Mutations in a minibinder against a DUF2470 domain-containing protein

The target is a DUF2470 domain-containing protein from Micrococcales, possibly a single domain of it, and the binder is a 64-residue minibinder.

Target sequence: MFEPPDDVVAFIADYMNETHQDALAEIAVAHGASARSARIVGMSGAVLTLAVIDAGGARQDVDIPWPAPLSAREDIRRHLQEMQEEARFGRS

Starting binder: MPKRRSRRERVEELAREIEREQEGDPDALDVREFLEIYPPNPDSEEYYDKLFRILLRFRARLRQ

A model of the two together, with the target as the first chain:
């Protein structure tokens, strides 16, 4: 199982949190969270961890399993894209 | 007057610098490939300013 190094996690979190907040919220909602917004606060080889803010302003951190455990750094990009596409097209 | 690089060109130049700094590292993050899934808005100067700051932070971490 590939465990992303801290600098890789920080880059991906910076990028997604600043430029793709809508994608993160969509992923959180697709996994059962009552998310008005979501931010990446961590990841491991097994899970993406999102901080979710609901409509009432309450925060909860949720672990969302990757579609498959990470085997290489390239899996992170593909898994994020897959999770967003499933969330977007599975809901519309 | 001097030619100014667009904010997009500045981001692209920084991404190339990061790629050169990671040359030969088989575990290097492919920043350009990652950004292609989530393409920036080509007309948004604010978006490219955000990308530039993000890339600077990443480069600083690599140099530690």
């Amino acid at each position: 199982m590939f465990e992303p190094p801290d600098d890789v996690v920080a880059f991906i979190a910076d990028y997604m949190n600043e430029t793709h907040q809508d994608a993160l919220a969509e992923i959180a909602v697709a996994h059962g969270a009552s998310a008005r917004s979501a931010r990446i606060v961590g990841m491991s080889g097994a899970v993406l961890t999102l901080a979710v803010i609901d409509a009432g302003g309450a925060r909860q951190d949720v672990d969302i399993p990757w579609p498959a455990p990470l085997s290489a750094r390239e899996d992170i990009r593909r898994h994020l894209q897959e999770m967003q596409e499933e969330a977007r097209f599975g809901r519309s | 007057m001097p030619k100014r690089r667009s904010r997009r060109e500045r981001v692209e130049e920084l991404a190339r610098e990061i790629e050169r700094e990671q040359e030969g590292d088989p575990d290097a993050l492919d920043v350009r490939e990652f950004l292609e899934i989530y393409p920036p808005n080509p007309d948004s100067e604010e978006y490219y300013d955000k990308l530039f700051r993000i890339l600077l932070r990443f480069r600083a971490r690599l140099r530690q």

The target site is mostly helical. It combines hydrophobic and aromatic residues (V8, F11, I12, Y15, M16, L80) with acidic ones (D7, D14, E18) and basic ones (R73, R77). All structures and binding outcomes here are computer predictions, not measurements. Each mutant is made from and compared with the template, the best design so far, which is initially the starting binder. Mutated positions always belong to the binder.

(1) The mutations are L to I at position 29, I to T at 54 and F to Q at 58. All three original residues touch target F11. Where these changes are made, predicted affinity falls sharply, and the template stays. No reliable bound structure emerges. Placing polar groups beside F11 is a plausible cause, but the mutations are not separated.

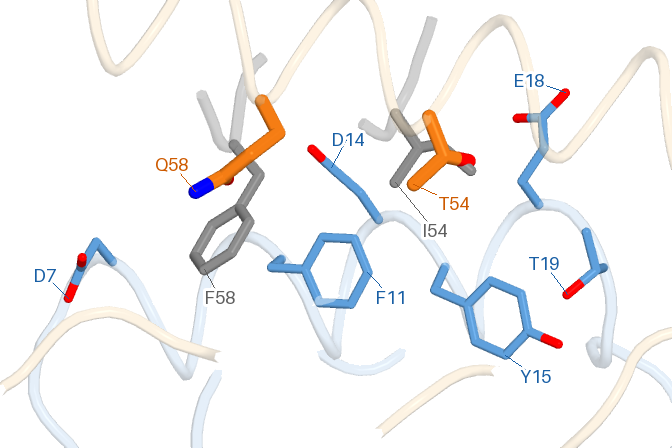
Positions 54 (I to T) and 58 (F to Q), with old side chains gray, new ones orange, and target residues including D7, F11, D14 and Y15 blue. These views use one predicted model apiece and draw its polar contacts as dashes; the text goes by what most predictions agree on, which may be fewer bonds.

(2) This mutant carries E to R at position 13, E to D at 19 and Y to P at 38. Of these, only binder Y38 steadily contacts the target, at Y15, M16 and H20. Predicted binding is on par with the template, which is retained. None of the new residues holds a contact, and the structure does not explain why losing those of Y38 costs so little.

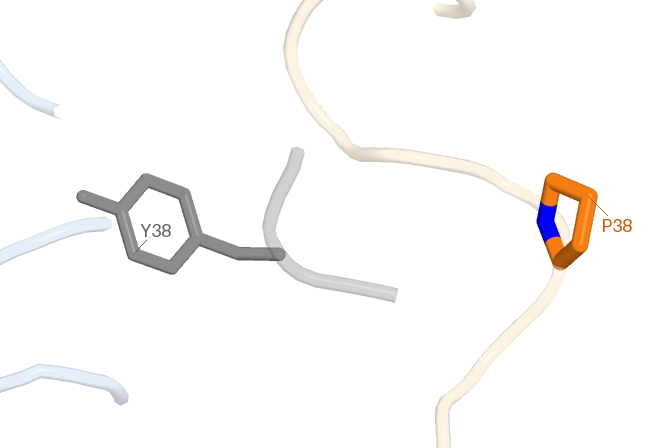
Y to P at position 38, with the old binder overlaid on the new pose and no target residue near enough to draw.

(3) R to K at position 61 replaces a helix 3 arginine that lies against target D7 and A10 and forms a salt bridge with D14. The mutation makes modelled binding weaker and is dropped. Lysine keeps only the A10 contact, and binder R57 loses its bridge to target E18. Charge alone seems insufficient; arginine's longer reach and broad guanidinium group probably matter.

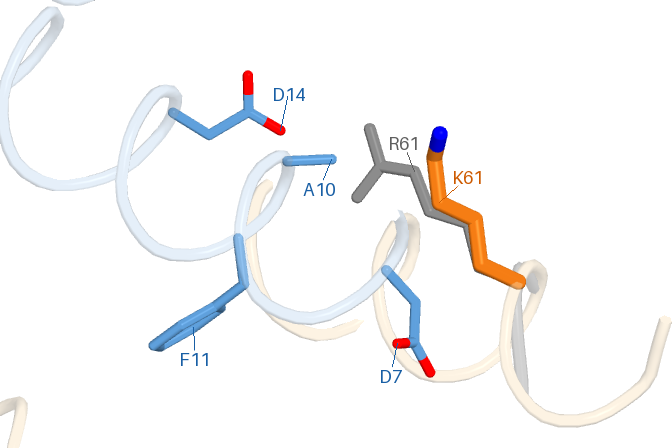
R to K at position 61, with target D7, A10, F11 and D14.

(4) L to I at position 29 is paired with F to W at 34. The loop leucine touches target V8 and F11, and the helix 2 phenylalanine meets target F11, I12, Y15, R77 and L80. With both changes, predicted affinity is preserved, and the template stays. The contacts persist, and W34 adds a backbone hydrogen bond to target Y15. The mutations may each be neutral, or may cancel.

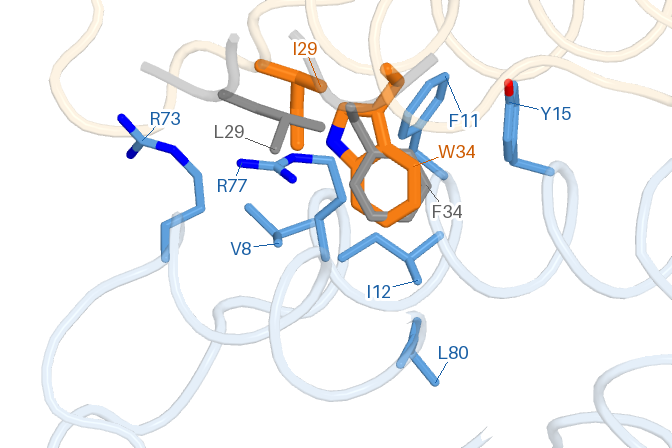
Positions 34 (F to W) and 29 (L to I), with target residues including V8, F11, I12, Y15 and R77.

(5) V to K at position 31 alters a helix 2 residue resting on target F11. The mutant is predicted to bind more loosely than the template and is set aside. Lysine still reaches F11, so the likely cost is in holding a charge against a hydrophobic surface.

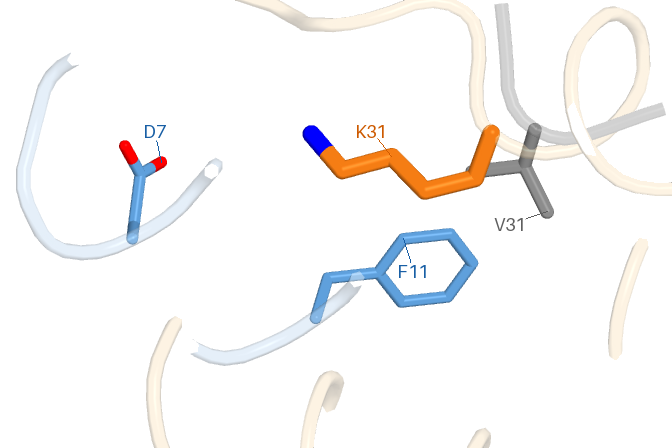
V to K at position 31, with target D7 and F11.

(6) F to W at position 34 now accompanies Y to K at 47. F34 sits in the target's hydrophobic patch, while Y47, in helix 3, touches target T19. The pair makes predicted binding stronger, and this mutant becomes the template. K47 keeps the T19 contact and hydrogen bonds to the backbone of target E18. W34 leaves target F11 but gains a backbone hydrogen bond to Y15, and binder P39 gains one to target H20. These bonds may contribute, though neither mutation is tested alone.

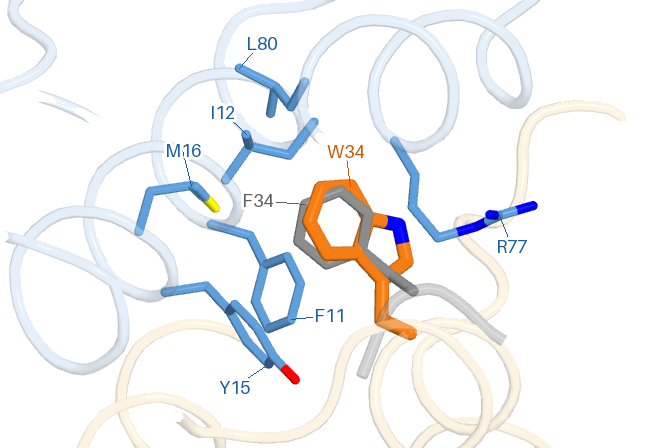
F to W at position 34, with target F11, I12, Y15, M16, R77 and L80.

(7) L to V at position 62 shortens a helix 3 residue that only grazes target D7. With this change, computed affinity climbs, and V62 is carried forward. Valine is just as peripheral, but binder L29 now reaches target R73. A small shift in seating is possible; the local contacts do not explain the gain.

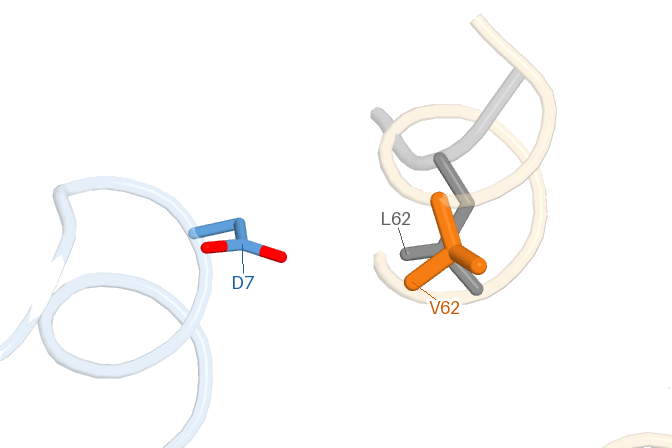
L to V at position 62, with target D7.

(8) The mutations are V to P at position 31, I to F at 37 and L to V at 51. On the target, V31 touches F11, I37 meets R77 and Q81, and L51 touches Y15 and T19. The mutant is predicted to bind more tightly than the template and replaces it. P31 and F37 keep the same partners, while V51 retains only Y15. Binder L29 gains target I12, and binder A28 and E33 form a backbone hydrogen bond and a salt bridge, respectively, with target R73. The benefit may come from this closer fit nearby, with no single mutation identifiable as its source.

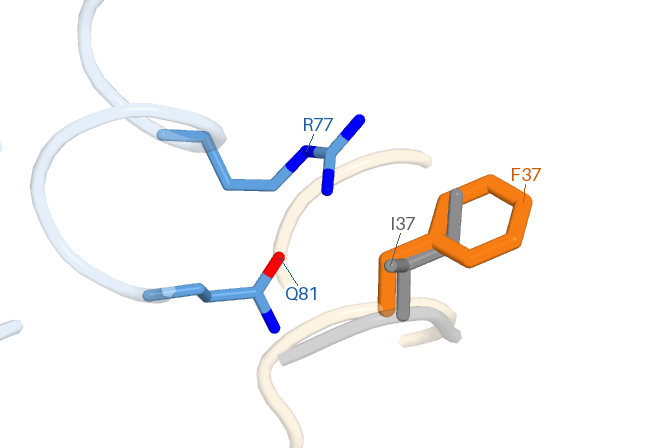
I to F at position 37, with target R77 and Q81.

(9) L to I at position 29 is made alone, with the leucine now touching target V8, F11, I12 and R73. It makes predicted binding much weaker and is discarded. Isoleucine reaches only V8 and F11, and binder K47 loses its salt bridge to target E18. Branching next to the backbone probably fits this spot poorly. In mutant 4 the cost may have been masked by W34, or smaller because leucine did not yet reach I12 and R73.

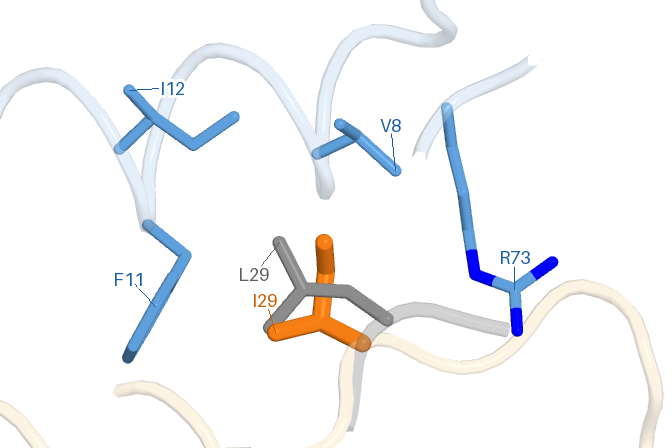
L to I at position 29, with target V8, F11, I12 and R73.

(10) This mutant combines P to M at position 31, I to L at 54 and L to Y at 55. All three original residues contact target F11, and I54 also meets target D14 and E18. Where these changes are made, modelled affinity drops steeply, and the template stands. L54 trades F11 for target Y15, Y55 touches both, and binder L29 and E33 lose target R73. Extra bulk around F11 may displace the neighbouring loop.

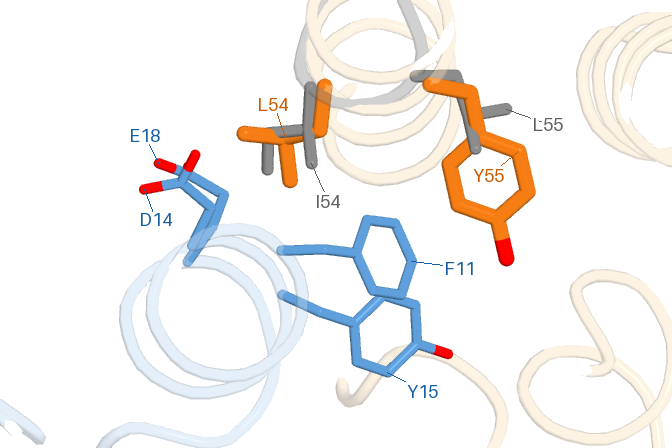
Positions 54 (I to L) and 55 (L to Y), with target F11, D14, Y15 and E18.

(11) The mutations are P to L at position 40, I to H at 54 and F to N at 58. The loop proline skims target Y15, T19 and H20, while I54 and F58 lie against target F11. Predicted binding is far looser than that of the template, which is kept. The binder cannot be placed with confidence. As in mutant 1, polar residues at 54 and 58 probably remove hydrophobic cover from F11, although a third mutation clouds both cases.

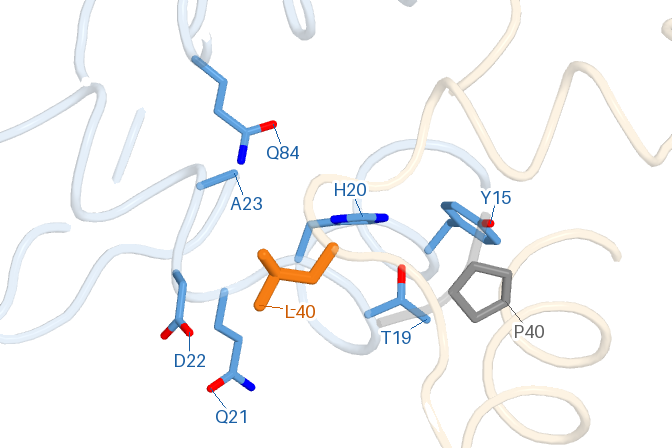
P to L at position 40, with the mutant overlaid on the template's pose near target residues including Y15, T19 and H20.

(12) A to E at position 28 joins F to W at both 37 and 58. The backbone of A28 bonds to target R73, F37 meets target R77 and Q81, and F58 touches target D7 and F11. The set makes computed binding weaker and is not kept. Both tryptophans retain the old contacts, but E28 lies near the like-charged target D7, and binder E33 and K47 lose their bridges to target R73 and E18. Repulsion, bulk or both may be responsible.

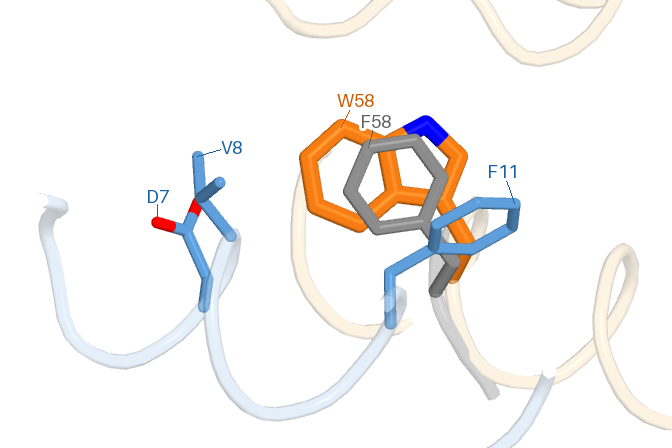
F to W at position 58, with target D7, V8 and F11.

(13) The mutations are L to W at position 29, F to I at 37 and V to N at 62. L29 sits among target V8, F11, I12 and R73, F37 lies along target R77, and V62 brushes target D7. With these changes, predicted affinity falls a long way, and the template stays. Contacts at 37 and 62 are unchanged, whereas W29 misses I12 and R73. This points to the large ring at 29, without isolating it.

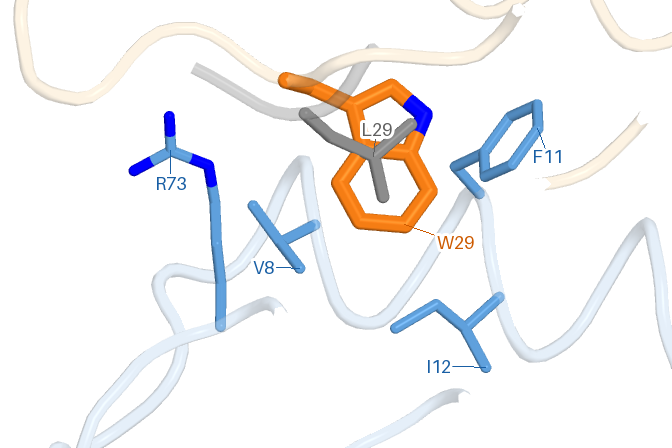
L to W at position 29, with target V8, F11, I12 and R73.

(14) L to W at position 29 replaces the same leucine, this time alongside N to T at 41, a loop residue at the fringe of target T19 and H20. The mutant is expected to bind far more loosely than the template and is dropped. T41 touches H20. W29 keeps target V8, I12 and R73 but loses F11, and binder E33 loses its bridge to R73. In neither mutant does tryptophan reproduce all of leucine's contacts, suggesting a mismatch of shape.

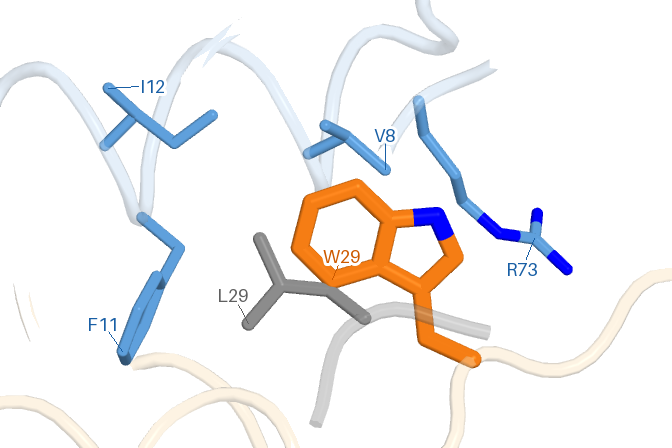
L to W at position 29 in this mutant, beside target V8, F11, I12 and R73.

(15) This mutant carries E to L at position 33, K to D at 47 and R to A at 57. The original residues form salt bridges with the target: E33 with R73 and R77, K47 with E18, and R57 with D14. The changes make predicted binding weaker and are not adopted. L33 still touches R77 and D47 touches target T19, but all these bridges disappear. Loss of charge complementarity is the likely cause.

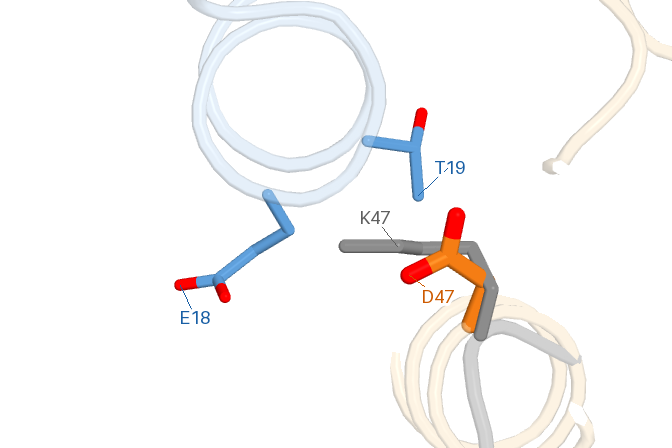
K to D at position 47, with target E18 and T19.

(16) E to Q at position 33 is combined with W to I at 34. E33 pairs with target R73 and R77, and W34 now contacts target F11, I12, Y15, M16, I76, R77 and L80. Where both are replaced, modelled affinity plunges, and the template is retained. Q33 hardly reaches R77, and I34 meets only F11 and Y15. An underfilled hydrophobic patch and the missing charge may both contribute.

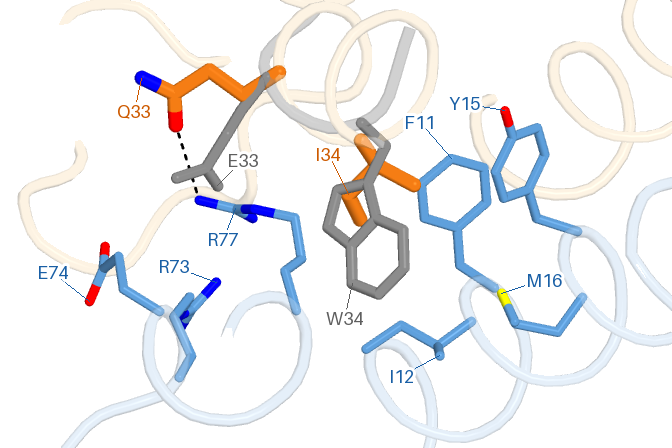
Positions 34 (W to I) and 33 (E to Q), with target residues including F11, Y15, R73 and R77.

(17) The mutations, all in helix 3, are L to V at position 55, R to V at 57 and R to S at 61. L55 touches target F11, and both arginines pair with target D14. Together the changes make predicted binding weaker, and the template stays. V55 only grazes F11, V57 has no stable partner, and S61 just brushes target D7. The shorter side chains probably fail to span the gap and leave D14 without its countercharges, consistent with mutant 3.

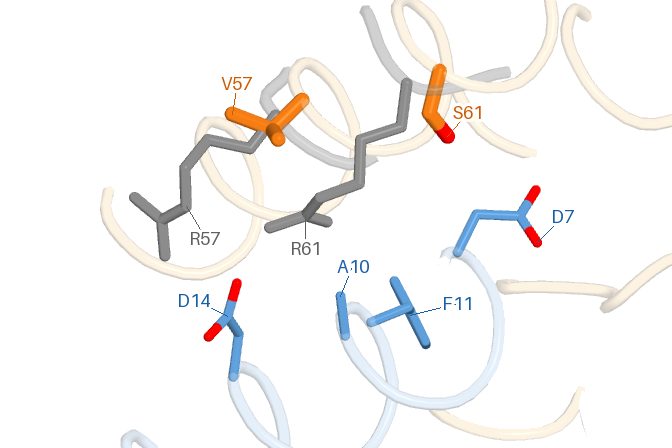
Positions 61 (R to S) and 57 (R to V), with target D7, A10, F11 and D14.

The best design is mutant 8, which differs from the start by P31, W34, F37, K47, V51 and V62. It is predicted to bind far more strongly than the starting binder, and its interface is modelled with confidence.

Final binder: MPKRRSRRERVEELAREIEREQEGDPDALDPREWLEFYPPNPDSEEKYDKVFRILLRFRARVRQ

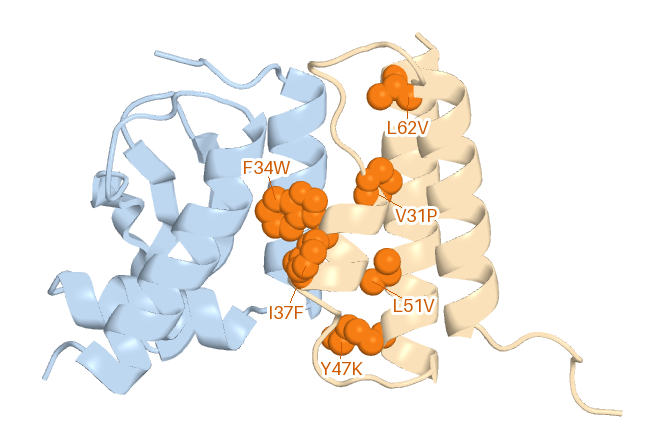
The final complex, with the target pale blue, the binder pale orange and side chains that differ from the start as orange spheres.

The predictions favor a closely fitted hydrophobic centre. Binder position 29 prefers leucine, which reaches target V8, F11, I12 and R73 together. Position 34 suits a large aromatic side chain, with tryptophan spanning the surface from target F11 and Y15 to I76 and L80. Nonpolar binder residues P31, I54, L55 and F58 surround target F11, while L35 and V51 cover target Y15 and F37 lies along target R77. Binder Y38 has extensive contacts, but an early mutant lacking it fares about as well as its template.

Around this centre, the predictions favor complementary charges: glutamate at 33 for target R73 and R77, lysines at 47 and 50 for target E18, and arginines at 57 and 61 for target D14. Single mutations argue against isoleucine at 29 and lysine at 31 or 61. Combined mutations argue, less specifically, against tryptophan at 29, a smaller aliphatic residue at 34, polar residues at 54 and 58, extra bulk around target F11, an acidic residue near target D7, and removal of the salt bridges.